# Substitutions in a nanobody against an RNA polymerase sigma factor

Target, an RNA polymerase sigma factor from Bacilli: MHKNQLQIEQLYDAYHRDVYHFALYYTNSKQEAEDITQETFLKVLKQLHHLKDGEKVKTWILTIARNTAVDIHRKQKIKRLLTEKLIKQPILTEGIEPPTIVEKNEQWQMVQQALMTLKSHDRTIIICRMLKDYTIQETAAILGISEVKVRVDFHRAMARLRKKVGRKN

Starting nanobody, numbered sequentially along its chain: QVQLQESGGGLVQAGGSLRLSCAASGFSISGYAMGWYRQAPGKEREFVAAIIAAGIKVYADSVKGRFTISRDNAKNTVYLQMNSLKPEDTAVYYCAAWLGTVRGLRTYWGQGTQVTVSS

This is the structural model for those sequences.
Amino acid sequence: MHKNQLQIEQLYDAYHRDVYHFALYYTNSKQEAEDITQETFLKVLKQLHHLKDGEKVKTWILTIARNTAVDIHRKQKIKRLLTEKLIKQPILTEGIEPPTIVEKNEQWQMVQQALMTLKSHDRTIIICRMLKDYTIQETAAILGISEVKVRVDFHRAMARLRKKVGRKN
Amino acid sequence: QVQLQESGGGLVQAGGSLRLSCAASGFSISGYAMGWYRQAPGKEREFVAAIIAAGIKVYADSVKGRFTISRDNAKNTVYLQMNSLKPEDTAVYYCAAWLGTVRGLRTYWGQGTQVTVSS
């Protein structure tokens, strides 16, 4: 009875901030980040009995979080396209409150807007390496790619990000 | 004080239906994930179903397609509709609330309600 309950509480306490912040960077939406966090930890709870001994727990949870974020954000984007009467309801007007520890000045808002224009792979790798300071090994595990490819793809993704920000010299 | 009170359990024939209710007090369920677990005699408590604040539902494989979780935020109540019941569904059913905050997660349990499915 208590073993799975204690384990899920311990995992939540250790990793919910990482999950929330990843989701917030990925979606630029506090509400989607909260939803992604709740769903991620329910998926973790459902799969706890599959968890192998002491191995890569952080990256396992973050992989679930990334996959959940991709799915939820894609569904929300389609829903907005199909049901929104005003196309000008950007994610930034969803709640006026800034993100908790990631609230930044106008420079960060420009970076966040540019980040939202990137494809899922590039967005994820920038979030992992630049914004969350995850290691190359951790980032490789989350994305399911080699460490060599992380290095190459991060360099390319950063170049694309800089172009989008630098266009407004 | 957070409290969860289950009701709606009882004895039912195999193939029958029951609806469990979980009335919450001391907090509003609207912001949190709510769910159901069950514990058969001699077994560990196992996950049955959950619903997050946004309405997404997760089910154990053994009940998917037969059980439906729902919530009524105005009544501060969570429901479990159980259809096509089997003797293997016999257990004490517990309501759970996951109150996740920036400080951490606290899990709250109800006292449980007995469901007995006769063959």

All structures and binding outcomes here were computed, and none was measured in an experiment.

## Step 1: I52T

The first substitution, I52T in CDR2, gave a far tighter predicted binder than the starting design. Isoleucine had rested against target Q38 and L42. Threonine kept both and also reached E39, although binder W109 lost its hydrogen bond to target Q5. A smaller, partly polar side chain probably suited this partly polar stretch of helix. I52T was carried forward.

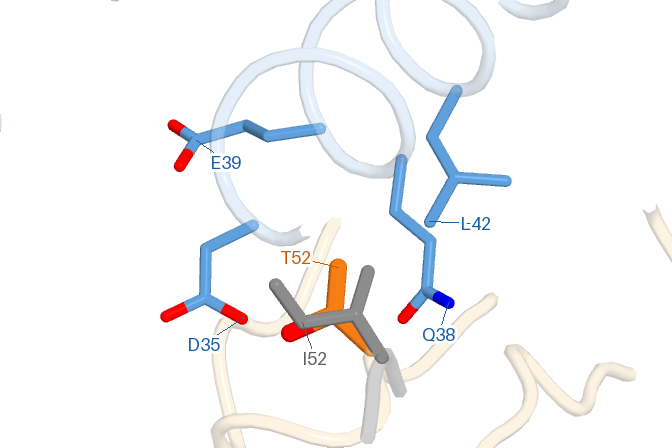
I52T, with the old side chain in gray, the new one in orange, and target D35, Q38, E39 and L42 in blue. The close-ups each come from a single predicted structure, whose polar contacts are dashed; the description keeps to bonds found in a majority of the models.

## Step 2: W98A and G100S

Between the best design so far and the W98A, G100S variant, the former was by far the better predicted binder. In CDR3, W98 had covered target L42 and L45, while G100 had only grazed target Y12. The variant could not be placed reliably. Uncovering the leucines was a plausible cause, but the pair did not separate the two effects.

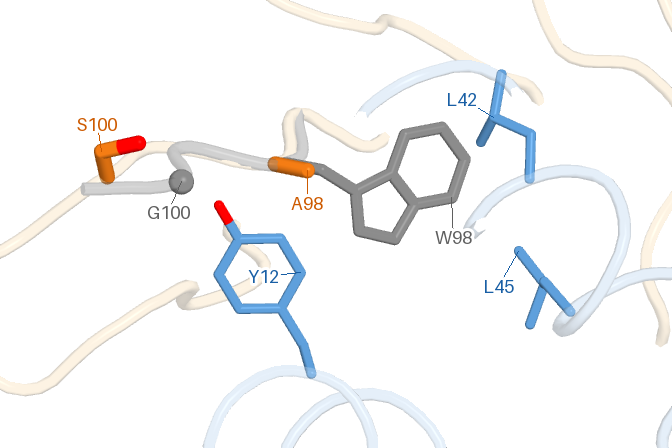
W98A and G100S laid onto the earlier pose, with target Y12, L42 and L45.

## Step 3: A54G and L105I

With A54G and L105I, the nanobody was predicted to bind far more weakly than the best design so far. A54 in CDR2 had only brushed target D35, whereas L105 in CDR3 had lain against target E9 and Y12 and made a backbone hydrogen bond to D13. No dependable pose emerged, and neither substitution could be blamed alone.

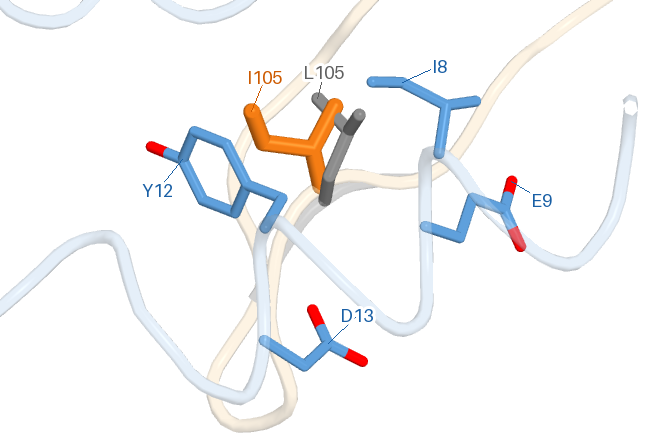
L105I laid onto the earlier pose, with target I8, E9, Y12 and D13.

## Step 4: L105D

In predicted binding, L105D was a large setback from the best design so far, and its position on the target was uncertain. Aspartate offered little nonpolar surface to target Y12, and its charge may also have been repelled by target E9 and D13.

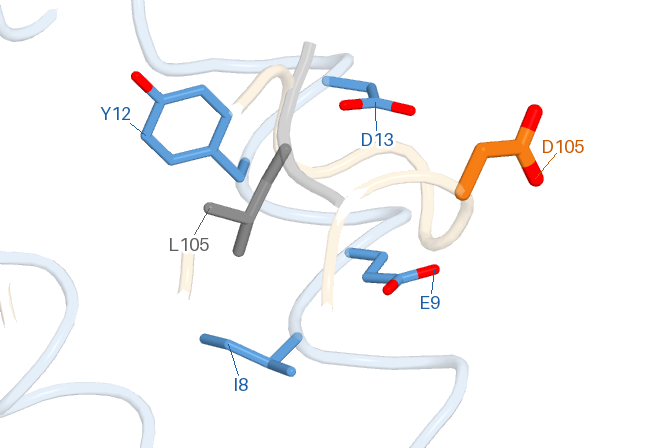
L105D laid onto the earlier pose, with target I8, E9, Y12 and D13.

## Step 5: I56S and V102S

Next came I56S and V102S, which gave a tighter predicted binder than the best design so far. In CDR2, S56 formed a hydrogen bond to target E39, where isoleucine had merely packed, and a hydroxyl is a natural partner for a carboxylate. In CDR3, position 102 kept its backbone hydrogen bond to target R17 and added one to H16. Binder F47 also gained contact with target K46. Both substitutions were kept, their separate contributions unknown.

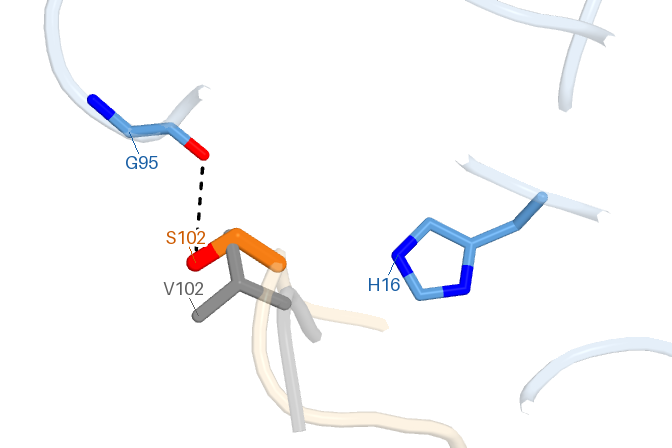
V102S with target H16 and G95.

## Step 6: R103T and T107Y

Of the R103T, T107Y variant and the best design so far, the predictions strongly preferred the latter. In CDR3, R103 had lacked a steady partner, but T107 had held target E9 through backbone and side-chain hydrogen bonds. The variant had no convincing pose. Tyrosine may have been too bulky there, though an effect of R103T could not be excluded.

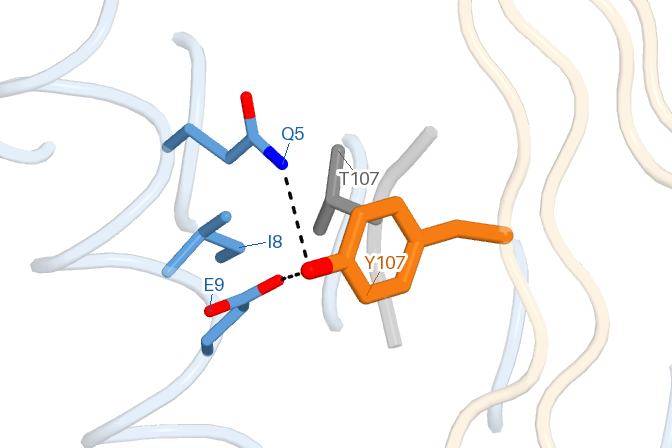
T107Y with target Q5, I8 and E9.

## Step 7: W98S

The W98S variant was predicted to bind far more weakly than the best design so far, and it found no reliable placement. Serine was presumably too small and polar to replace the indole ring over target L42 and L45. Here the loss could be assigned to position 98 alone.

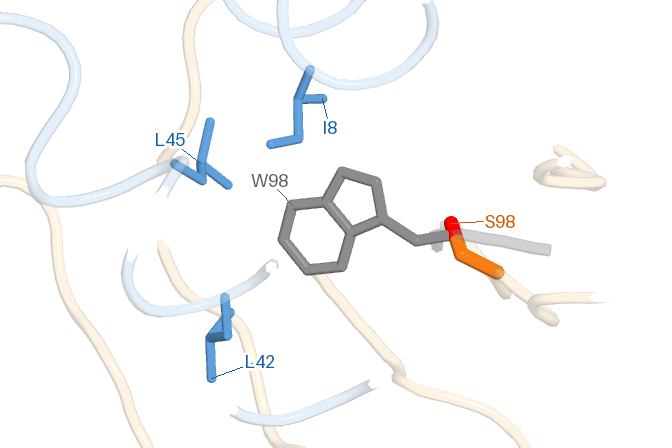
W98S with target I8, L42 and L45.

## Step 8: W98Q

For modelled binding, W98Q was a long way behind the best design so far. Glutamine reaches farther than serine, yet the pose was again uncertain. This suggested that target L42 and L45 needed a broad nonpolar face as well as reach.

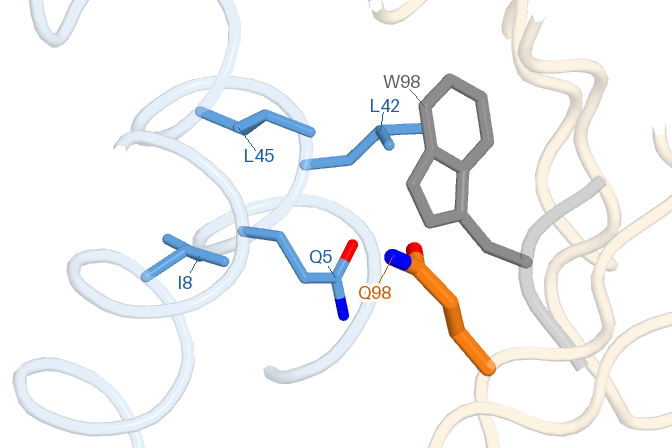
W98Q with target Q5, I8, L42 and L45.

## Step 9: G100F

G100F produced a tighter predicted binder than the best design so far. Glycine had scarcely reached target Y12, whereas phenylalanine nestled among Y12, Q38, F41 and L42, apparently filling a largely hydrophobic hollow.

Binder A33 and V58 gained contact with target Q38 and K43, respectively. In exchange, binder A54 left target D35, and the backbone hydrogen bonds from binder G31 to target Q38 and from binder L105 to target D13 disappeared. The new packing seemed to outweigh these losses, and G100F was carried forward.

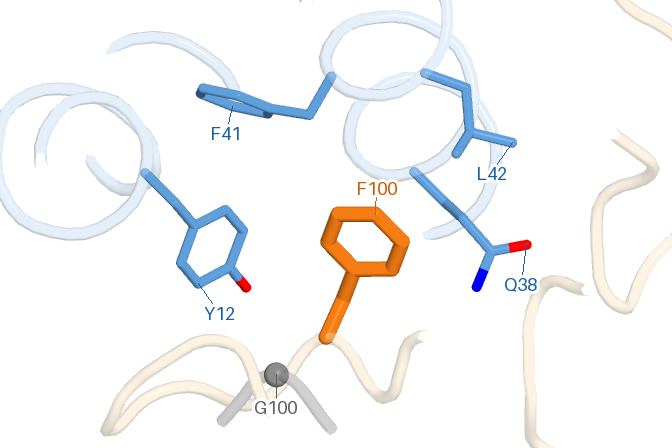
G100F with target Y12, Q38, F41 and L42.

## Step 10: F100W

Between F100W and the best design so far, the existing design was much the better predicted binder. Tryptophan touched the same target residues as phenylalanine. Binder G31, L105 and T107 even gained backbone hydrogen bonds, while A33 lost contact with target Q38. The contacts did not explain so large a drop, although the bigger ring may have fitted poorly.

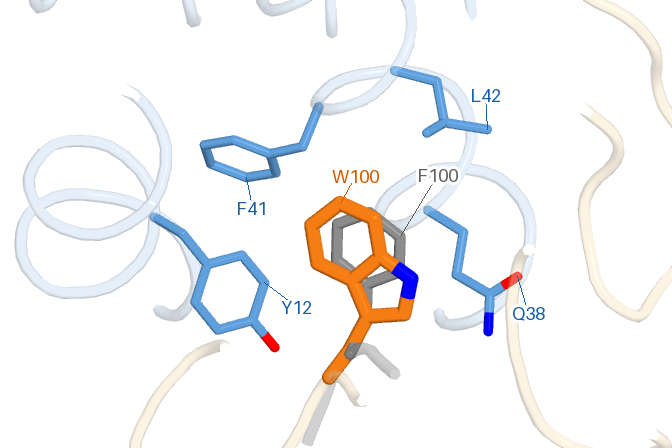
F100W with target Y12, Q38, F41 and L42.

## Step 11: T101G

With T101G in CDR3, the nanobody was expected to bind about as strongly as the best design so far. The backbone hydrogen bond to target Y12 survived, and binder F100 added another to that residue. The threonine side chain appeared dispensable, but the substitution was not adopted.

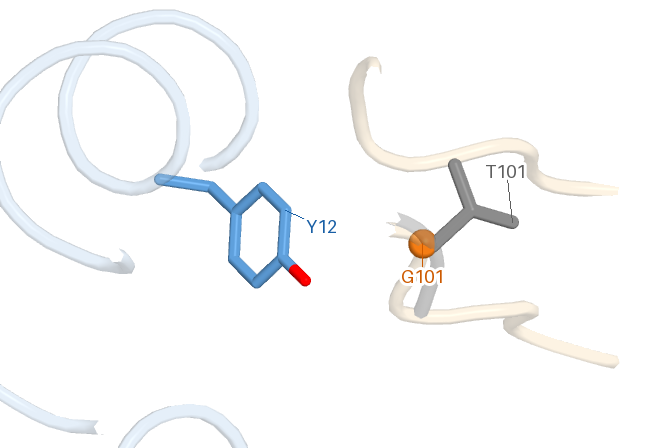
T101G with target Y12.

## Step 12: R103K

In predicted binding, R103K was neither a clear gain nor a clear loss against the best design so far. Both side chains were positively charged and only skimmed target D13, so little changed at the interface. R103 stayed.

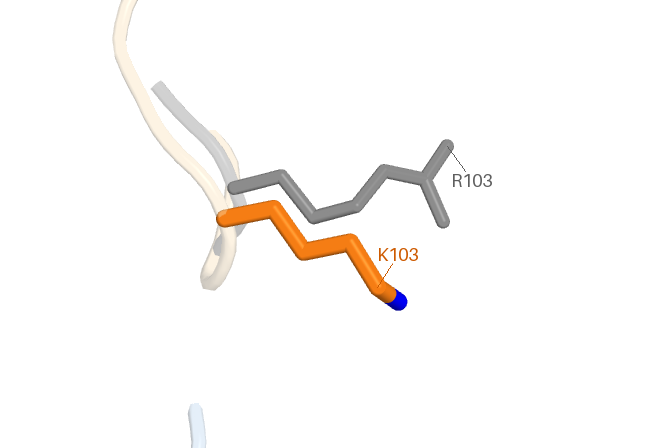
R103K, with no target residue close enough to be drawn.

## Step 13: V58H

V58H in CDR2 gave a looser predicted binder than the best design so far. Valine had leaned on target K43 and K46. Histidine kept K43 but exchanged K46 for packing and a hydrogen bond with E39, and binder T107 gained a hydrogen bond to target E9. However, the salt bridge from framework D61 to target K46 broke, which may have cost more than the new bonds returned.

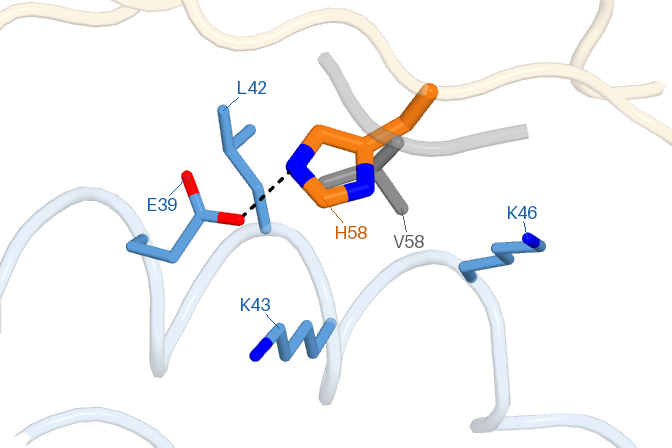
V58H with target E39, L42, K43 and K46.

## Step 14: L105N

Of the best design so far and the L105N variant, the predictions heavily favored the former. Leucine had spanned target I8, E9 and Y12, while asparagine touched only Y12. Binder V58 also lost target K43. Although similar in size and uncharged, the amide seemed unable to supply leucine's nonpolar packing.

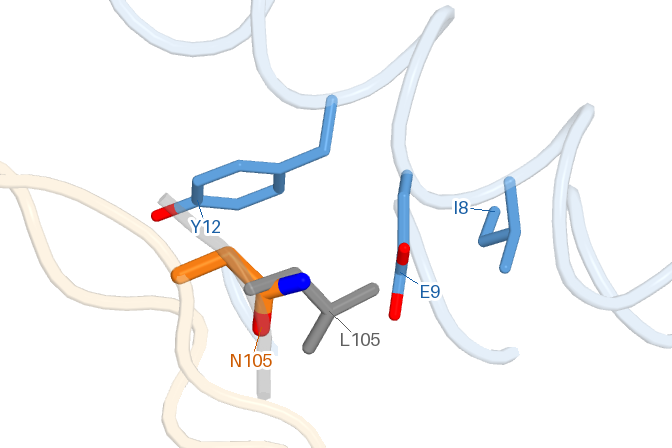
L105N with target I8, E9 and Y12.

## Step 15: T101F

The T101F variant was computed to bind far more weakly than the best design so far. Its backbone hydrogen bond to target Y12 remained, and only the contact between binder A33 and target Q38 was lost, which hardly explained the result. Since glycine had been tolerated, bulk may have been the difficulty.

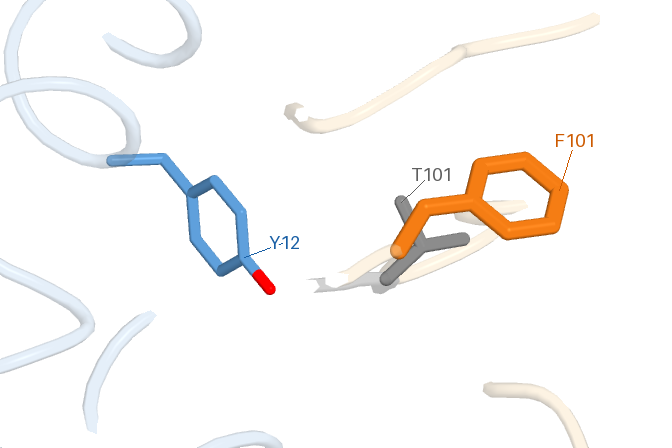
T101F with target Y12.

## Step 16: L105H

In expected binding, L105H fell far below the best design so far. Like asparagine, histidine retained target Y12 but lost I8 and E9, and a regained backbone hydrogen bond from binder G31 to target Q38 did not compensate. This face of the helix again appeared to prefer leucine's shape and nonpolar surface.

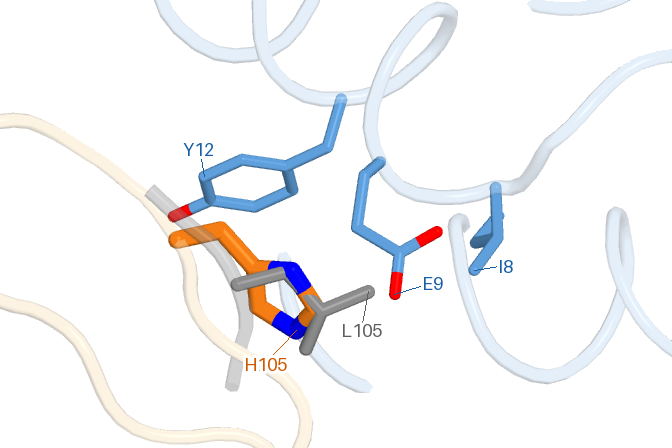
L105H with target I8, E9 and Y12.

## Step 17: Y59N and F100Y

Together, Y59N and F100Y gave a looser predicted binder than the best design so far. N59 in CDR2 preserved the backbone hydrogen bond to target K46, but Y100 kept only target Y12, losing Q38, F41 and L42. Among other shifts, binder T101 lost its backbone hydrogen bond to target Y12, while binder G31 and A54 regained target Q38 and D35. The added hydroxyl may have kept the ring out of the hollow, though F100Y was not tested alone.

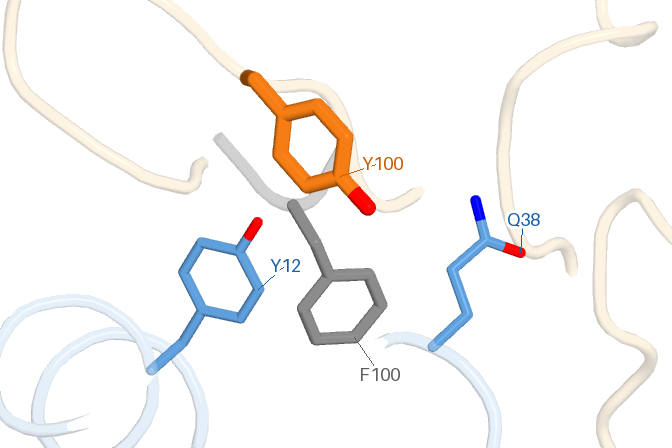
F100Y with target Y12 and Q38, the old binder laid onto the new pose.

## Step 18: Y59F

Between Y59F and the best design so far, neither was clearly the better predicted binder. The hydrogen bond to target K46 ran through the backbone and persisted, which probably explained why the hydroxyl mattered little. Y59 stayed.

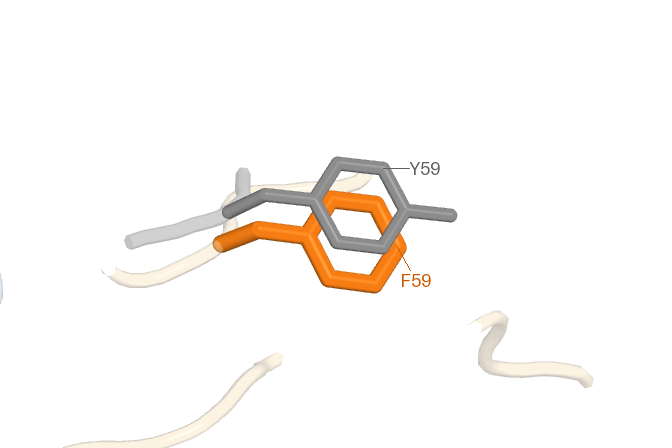
Y59F, with no target residue close enough to be drawn.

## The final design: I52T, I56S, G100F and V102S

The best design overall came from step 9 and was predicted to bind far better than the start, with a confidently modelled interface.

Final sequence: QVQLQESGGGLVQAGGSLRLSCAASGFSISGYAMGWYRQAPGKEREFVAAITAAGSKVYADSVKGRFTISRDNAKNTVYLQMNSLKPEDTAVYYCAAWLFTSRGLRTYWGQGTQVTVSS

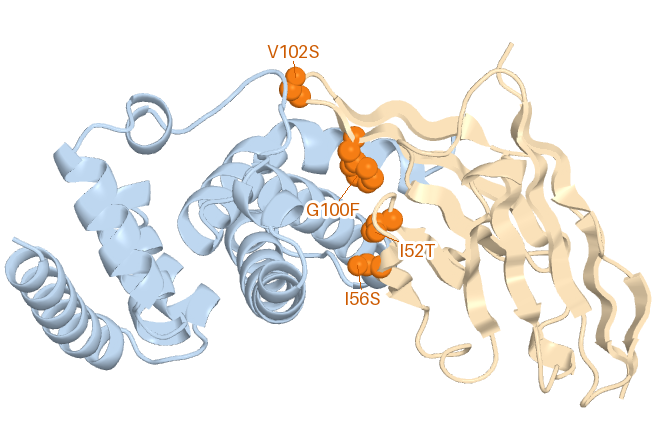
The final complex, with the target in pale blue, the binder in pale orange, and side chains that differ from the start as orange spheres.

## What the target wanted from a binder

The predictions favored a nonpolar core supplied by CDR3: tryptophan at 98 over target L42 and L45, phenylalanine at 100 among target Y12, Q38, F41 and L42, and leucine at 105 along target I8, E9 and Y12. Around this core they favored small hydroxyl side chains, namely threonine at 52 beside target Q38 and E39, and serines at 56 and 102, tested only together, near target E39 and H16. Valine at 58 was preferred to histidine and left the salt bridge from binder D61 to target K46 intact.

Where contact ran through the backbone or was marginal, the predictions tolerated Y59F, T101G and R103K. They disfavored small or polar residues at 98, polar or charged ones at 105, tryptophan at 100 and phenylalanine at 101. Tyrosine at 100 or 107 and isoleucine at 105 were also suspect, though each was tried only in a pair. Additional hydrogen bonds did not improve predicted binding when they came with the replacement of F100 or L105.